The target was a hemolysin-III family protein from Eurotiomycetidae, or possibly one domain of it: MALYQRLSRSRSDGMRDQSTATNTFQPLAAVKQPRTKYRLFTATEVPLWYAHNSFLLTGYRPVTQSIRLCLESLRYLHNETVNIYSHLVPAGIAVISNGVFHLYFRNRYPTASWAGQLAFHVYLCTSILCFGISSIYHTLLCHSEDYVKLWALLDYVAIIFQTLGSFISGIYVSFYCEPGLQKLYWTMVFPPPLLFSSALFYGLLNSFSS

The starting design was a 72-residue minibinder: MKKKDDDDDDDDFKEVFKIVLSYFFKVFKLMLKTLLKRVKKKKKKGGGNDDDVKKLLIFLIFFFPNFYSIIY

Modelled complex:
């Protein structure tokens, strides 16, 4: 097959049809850009990077490329509503728990060691970040492919550090008055999150240098 | 046509993530085994010390939001 025919067909059939269809072919549902913010699309009416879950056939928000429009979607039902609130509510609970715990410790144990208080705050803060990042990921899922990739990556990182936070507090409490065992288990759990983050950063640098 | 560089990076990242989680789960199991052994040992001595049971229960509760995040 001639090179000109292969390149022309490849652009038409492959990436050009998909990305050009959003820009050039103007799919009928996407071109109509509903003036109401409540119109939801089917899996066939949105890009593949957005509709990759084969079990979600309907309820897709339009691709917005606007953080404001993604945030406004919290007010109506769509196929990500449950995912957003199932992470946002625990994040809110963790914020409230962190504040209540801080006030409780200062009021009840003003002279007690702050090491236990710090460990519990770390636990709750990593949980707040993890649930918060997950809710942001699901909120911004309809924004753009770059945002989906970024926030998915941040969500994986947040899960790893939430696990570390759980170990920090769990080791402190479970092996209280056993500093040898505390140090042993803390030494075992700190390196993997750091190595994971370093590998991620190195991969990002290689992506930019390419 | 497969975009090898993007797919390989994504697969490598997910593999490292799974390895790290698997390592954490092994450490979690080791700690759980240790705490369960302490509860059994103190019951045999007739101590009846609820402190070890409380430490075990608190340990499990601290990991509940973490398991929730992994599953959902």
């Amino acid at each position: 097959m001639a090179l000109y025919q292969r390149l022309s067909r490849s652009r038409s059939d492959g990436m050009r049809d998909q990305s050009t269809a959003t820009n050039t072919f103007q799919p009928l549902a996407a071109v109509k850009q509903p003036r109401t913010k409540y119109r939801l699309f089917t899996a066939t009416e949105v890009p593949l990077w957005y509709a990759h879950n084969s079990f979600l056939l309907t309820g897709y928000r339009p691709v917005t490329q606007s953080i404001r429009l993604c945030l406004e979607s919290l007010r109506y039902l769509h196929n990500e509503t449950v995912n957003i609130y199932s992470h946002l509510v625990p994040a809110g609970i963790a914020v409230i728990s962190n504040g209540v715990f801080h006030l409780y410790f200062r009021n009840r144990y003003p002279t007690a060691s702050w090491a236990g208080q710090l460990a519990f705050h770390v636990y709750l803060c990593t949980s707040i970040l993890c649930f918060g990042i997950s809710s942001i990921y699901h909120t911004l899922l309809c924004h753009s492919e770059d945002y989906v990739k970024l926030w998915a990556l941040l969500d994986y990182v947040a899960i790893i550090f939430q696990t570390l936070g759980s170990f920090i507090s769990g080791i402190y409490v479970s092996f209280y008055c056993e500093p040898g065992l505390q140090k042993l288990y803390w030494t075992m759990v700190f390196p993997p999150p750091l190595l994971f983050s370093s590998a991620l950063f190195y991969g990002l640098l290689n992506s930019f240098s390419s | 046509m497969k975009k090898k560089d993007d797919d390989d990076d994504d697969d490598d990242f997910k593999e490292v993530f799974k390895i790290v989680l698997s390592y954490f789960f092994k450490v979690f199991k080791l700690m759980l085994k240790t705490l369960l052994k302490r509860v059994k040992k103190k019951k045999k001595k007739g101590g009846g010390n609820d402190d070890d049971v409380k430490k075990l229960l608190i340990f499990l509760i601290f990991f509940f939001p973490n398991f929730y995040s992994i599953i959902y």

The site was largely helical and hydrophobic. Binder helix 1 laid Phe13, Phe17, Val20, Phe24 and Met31 along a surface that included target Tyr156, Ile160, Phe167, Tyr185 and Phe196. Helix 2 set Phe62 against target Phe120 and Tyr123, then crossed a more polar patch around Gln162 and Thr163. Below, residues numbered up to 72 are the binder's, and all higher numbers are the target's. Every structure and every change in binding was computed rather than measured. Each round modified the baseline, meaning the best design up to that point.

Round 1 combined K14R with Y72D, and the effect was to reduce predicted binding. Arg14, like the lysine before it, only grazed Tyr156. Tyr72 had hydrogen-bonded to target His87 through its backbone, whereas Asp72 bonded to His87, Ser134 and His138 but lay close to Asp155. Repulsion between the carboxylates may have outweighed the new bonds, although neither substitution was tested alone. The starting design remained the baseline.

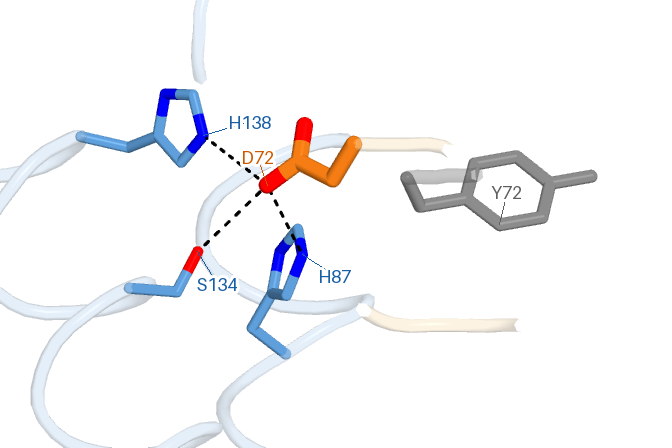
Y72D is shown with the old side chain in gray, the new one in orange, and target His87, Ser134 and His138 in blue. The close-ups each come from a single predicted structure, whose polar contacts are dashed; the text counts only contacts that most of the models share.

According to the prediction for round 2, F17H and M31R made the binder far worse at holding the target. Phe17 had rested on Tyr156, Ile159, Ile160 and Phe196, and Met31 on Phe167, Ile171, Phe175 and Tyr185. The variant could not be placed reliably, so its contacts were unknown. Polar or charged groups were probably costly to bury in these hydrophobic patches, and the pair was discarded.

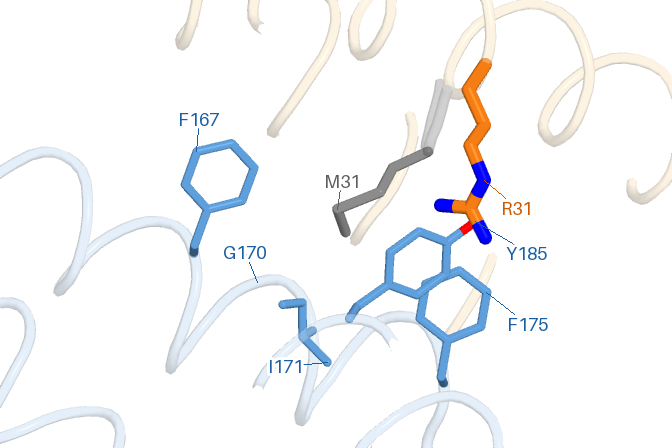
M31R is laid onto the earlier design's pose, beside target Phe167, Ile171, Phe175 and Tyr185.

With F24Y and N66M in round 3, predicted binding stayed put, as did the baseline. Tyr24 kept most of the phenylalanine's packing, losing Ile160 but adding a hydrogen bond to the backbone of Val189. Met66 still touched Thr163 but gave up the asparagine's hydrogen bonds to it and to Gln162.

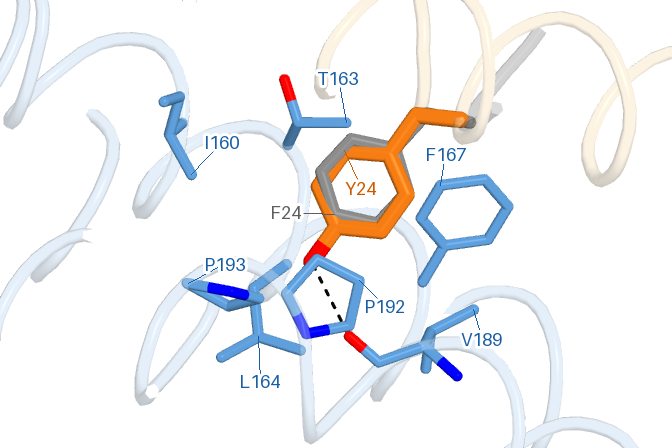
F24Y is shown among target Ile160, Thr163, Phe167, Val189, Pro192 and Pro193.

In round 4, F24L and F63Y led to a loss of predicted affinity and were dropped. The smaller Leu24 retained Thr163, Phe167 and Val189 but no longer reached Ile160, Pro192 or Pro193. Tyr63 lay against Ser166 and Phe167, as Phe63 had. Either thinner packing or the burial of a new hydroxyl could have contributed.

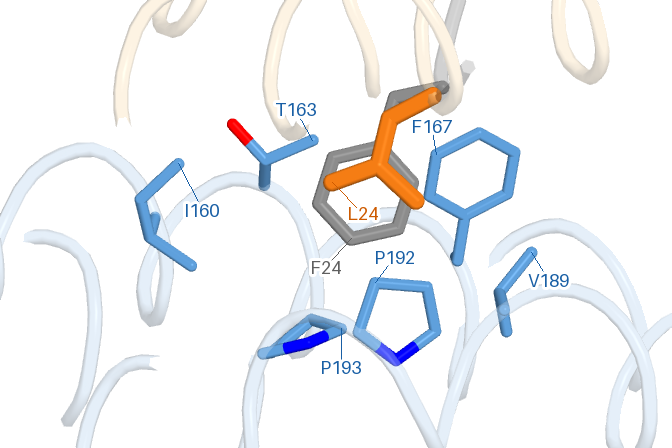
F24L is shown with target Ile160, Thr163, Phe167, Val189, Pro192 and Pro193.

Round 5 evaluated S69N, and the resulting binder was predicted to be about as tight as the baseline. Asn69 preserved the serine's hydrogen bond to Gln162 and added packing against Cys130 and Phe131, while binder Tyr68 lost touch with Pro90. The substitution was not kept.

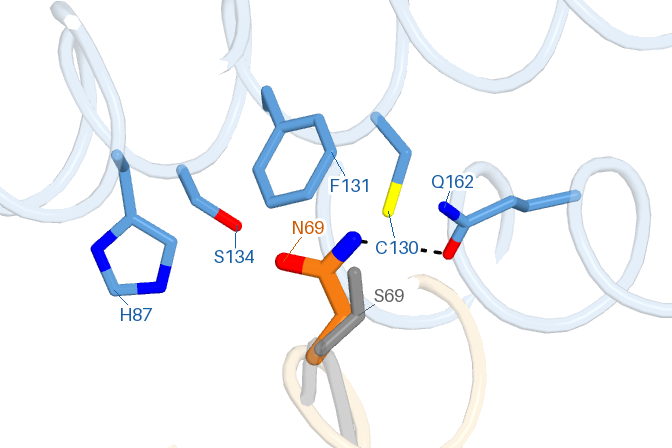
S69N appears beside target Cys130, Phe131 and Gln162.

What Y23F and F24D did to predicted binding in round 6 was essentially nothing, and the baseline stood. Lacking a hydroxyl, Phe23 lost the hydrogen bond to the backbone of Met188 and touched only Pro192. Asp24 retained just Thr163 and Phe167. The contacts did not explain why a carboxylate was tolerated in such nonpolar surroundings.

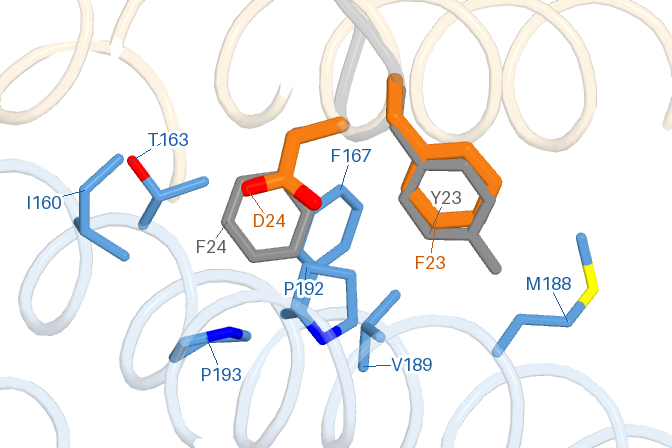
F24D and Y23F are shown with target Thr163, Phe167, Met188 and Pro192.

In round 7, Y23R and Y72H were predicted to make the binder much worse at holding the target. Arg23 kept Pro192 but lost Met188, and His72 leaned on His87 without the former backbone hydrogen bond. Binder Leu30 also parted from Tyr185. Losing Met188 had been tolerated in round 6, so the new charge or the change at position 72 seemed a likelier cause. Both substitutions were set aside.

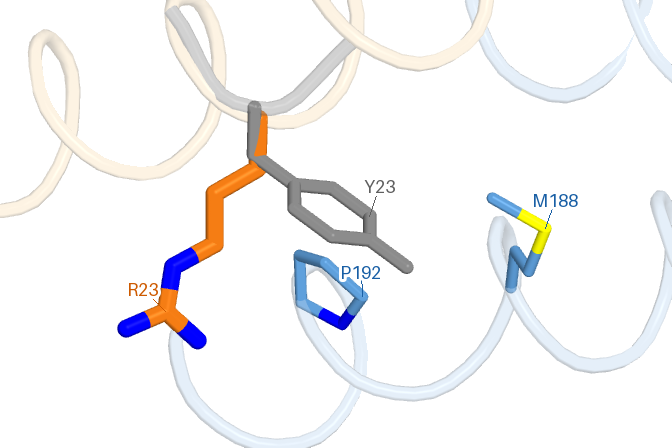
Y23R appears beside target Met188 and Pro192.

For F59M, in round 8, modelled binding held steady. Phe59 had only brushed Gly170 and Ser174, and Met59 brushed Ser174 alone. A side chain so marginal to the interface probably had little to lose, and the baseline kept its phenylalanine.

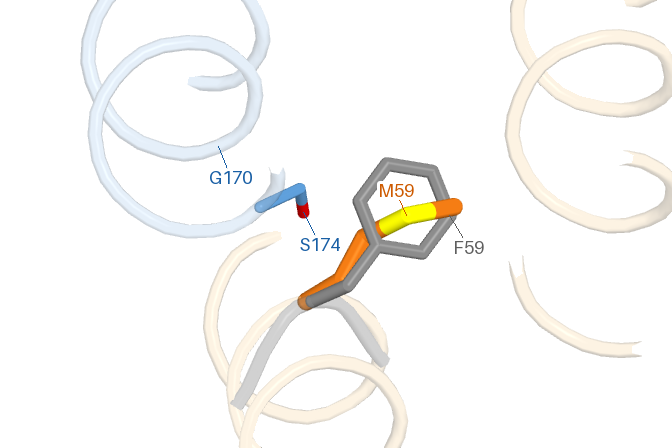
F59M is shown near target Gly170 and Ser174.

Round 9 paired F24I with P65W and gave a loss of predicted affinity. Ile24 gave up Ile160 and Pro192, while Trp65 added Pro90 to the proline's contact with Phe131. Replacing a rigid proline with a bulky indole may have disturbed helix 2, but its effect could not be separated from that of Ile24. Neither was carried forward.

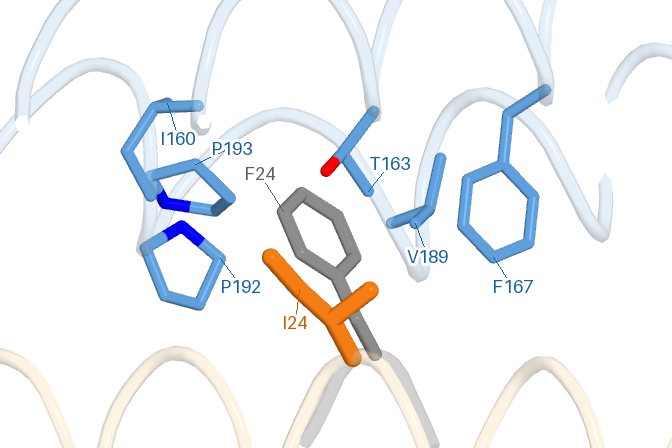
F24I is shown among target Ile160, Thr163, Phe167, Val189, Pro192 and Pro193.

Round 10 evaluated D10F with N66V, and the resulting binder was predicted to be tighter than the baseline. Asp10 had made no lasting contact, whereas Phe10 settled against Ala152 and Leu153. Val66 replaced the asparagine's hydrogen bonds to Gln162 and Thr163 with packing against the same residues. A longer hydrophobic face on helix 1 may have helped, as may having one less amide to strip of water. Both substitutions entered the baseline.

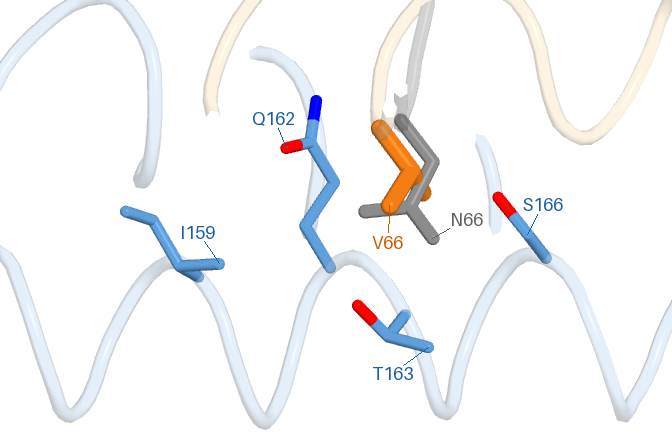
N66V is shown with target Ile159, Gln162, Thr163 and Ser166.

Relative to this new baseline, S69L and I70Q in round 11 did essentially nothing to predicted binding. Leu69 exchanged the hydrogen bond to Gln162 for nonpolar contact with Cys130 and Phe131, perhaps an even trade. Ile70 had only skimmed Ile159, and Gln70 found no steady partner. The pair was not retained.

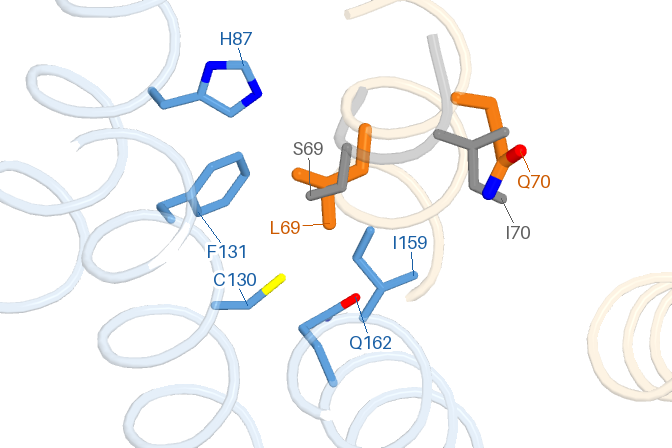
S69L and I70Q appear with target Cys130, Phe131, Ile159 and Gln162.

According to the prediction for round 12, F24I and V27W made the binder no better or worse at holding the target, so neither was adopted. Ile24 kept Ile160, Thr163 and Phe167 but lost Val189 and Pro193. Trp27 retained Met188 and exchanged Phe167 for Val189, while binder Tyr23 lost its hold on Met188 and Pro192. The large indole may have made up for what its neighbors surrendered.

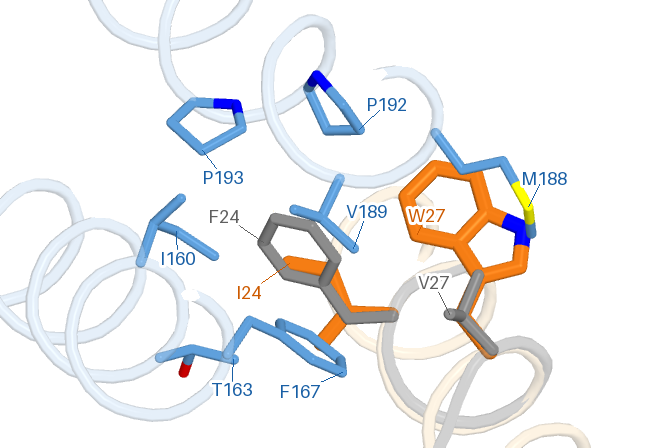
F24I and V27W are shown with target Ile160, Thr163, Phe167, Met188 and Val189.

With R38F in round 13, computed binding stayed level. Arg38 had lain against Phe175 and formed a salt bridge with Glu178, whereas Phe38 packed against both and reached Leu181. The added packing apparently offset the lost charge pair, and the arginine remained in the baseline.

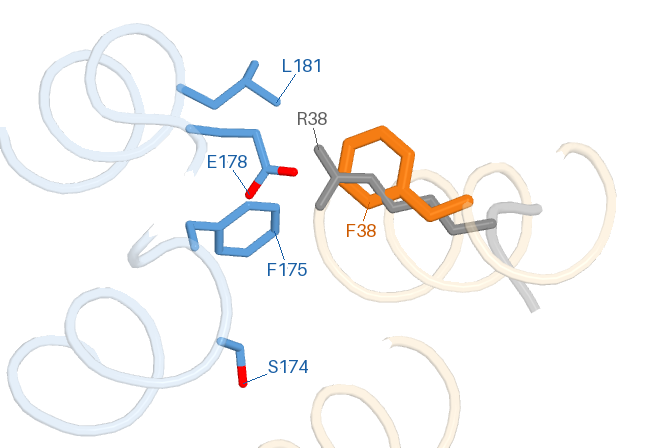
R38F appears beside target Phe175, Glu178 and Leu181.

In round 14, D9F produced a gain in predicted affinity. Asp9 had lacked a stable partner, but Phe9 lay against Leu200 and Gly203, and binder Asp6 gained a hydrogen bond to Ser207. Glycine leaves room on a helix surface for a flat ring, which probably let Phe9 extend the hydrophobic interface. Here the gain belonged to a single substitution, which joined the baseline.

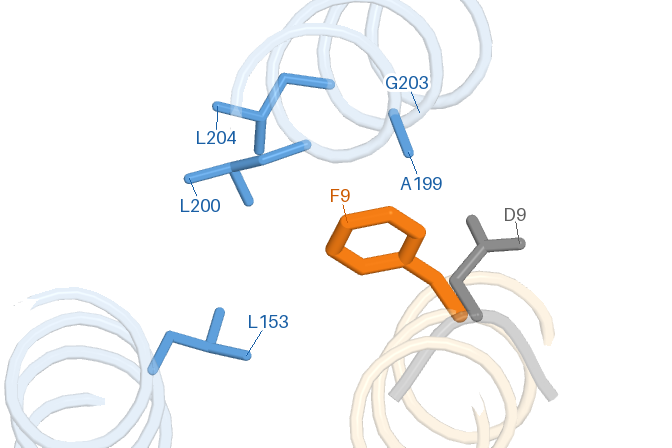
D9F is shown with target Leu153, Ala199, Leu200, Gly203 and Leu204.

Round 15 evaluated F13I with S69N, and the variant was expected to bind about as tightly as the baseline. Ile13 kept Leu153, Phe196 and Leu200 but lost Tyr156 and Val157. Asn69 again reached Cys130 and Phe131, and now hydrogen-bonded to His87 as well as Gln162. Since S69N alone had been neutral earlier, the ring at position 13 appeared dispensable. Neither substitution was kept.

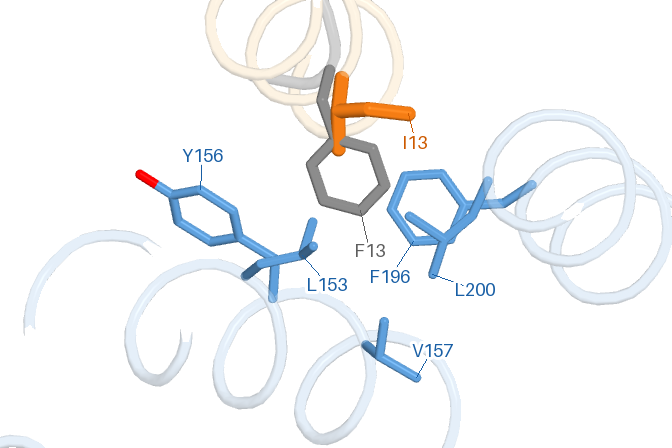
F13I is shown among target Leu153, Tyr156, Val157, Phe196 and Leu200.

Round 16 combined F13A with F62L, and the effect was to improve predicted binding. Ala13 scarcely reached Leu153, Phe196 and Leu200, while nearby Phe9 gained contact with Leu204. Leu62 kept Phe120, Tyr123, Ser169 and a backbone hydrogen bond to Ser166, but lost Gly170 and Val173. The contacts alone did not explain the gain, although smaller side chains may have let the helices seat more comfortably. Both substitutions were adopted.

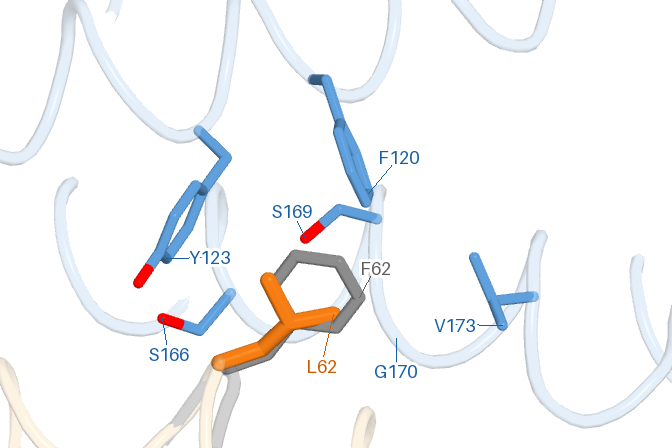
F62L is shown with target Phe120, Tyr123, Ser166, Ser169, Gly170 and Val173.

The best design overall carried D9F, D10F, F13A, F62L and N66V. It had a confidently modelled interface and was predicted to bind far better than the starting design: MKKKDDDDFFDDAKEVFKIVLSYFFKVFKLMLKTLLKRVKKKKKKGGGNDDDVKKLLIFLILFFPVFYSIIY

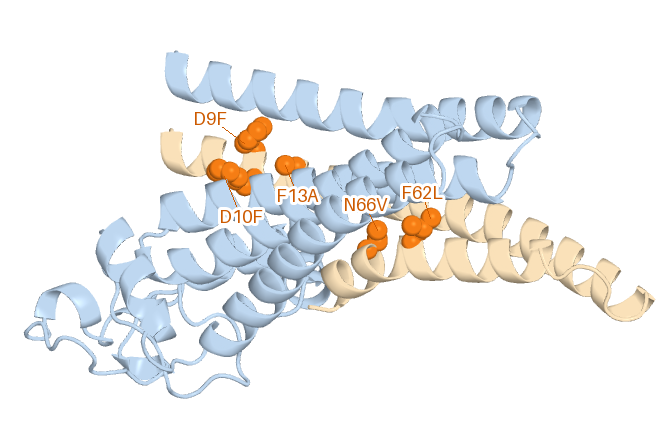
The final complex is shown with the target in pale blue, the binder in pale orange, and the side chains that differ from the start as orange spheres.

Taken together, the predictions favored a long hydrophobic face on helix 1. It began with aromatic rings at position 9, against target Leu200 and Gly203, and position 10, against Leu153, although only the first was tested alone. It continued through Phe17, Val20, Phe24 and Met31, with salt bridges at its ends, from Lys3 to Glu145, Asp7 to Lys149 and Arg38 to Glu178. On helix 2, the favored design used moderate aliphatic side chains, with Leu62 against Phe120 and Tyr123, and Val66 against Gln162 and Thr163.

Extra bulk was not always rewarded, since position 13 could be small and positions 38, 59 and 69 accepted other side chains without predicted benefit. Position 24 tolerated several replacements, but no variant altered there improved on its baseline. The changes to avoid, each seen only in a pair, were polar or charged residues at positions 17 and 31, arginine at 23, tyrosine at 63, tryptophan at 65, and replacement of Tyr72 by histidine or by an aspartate close to target Asp155.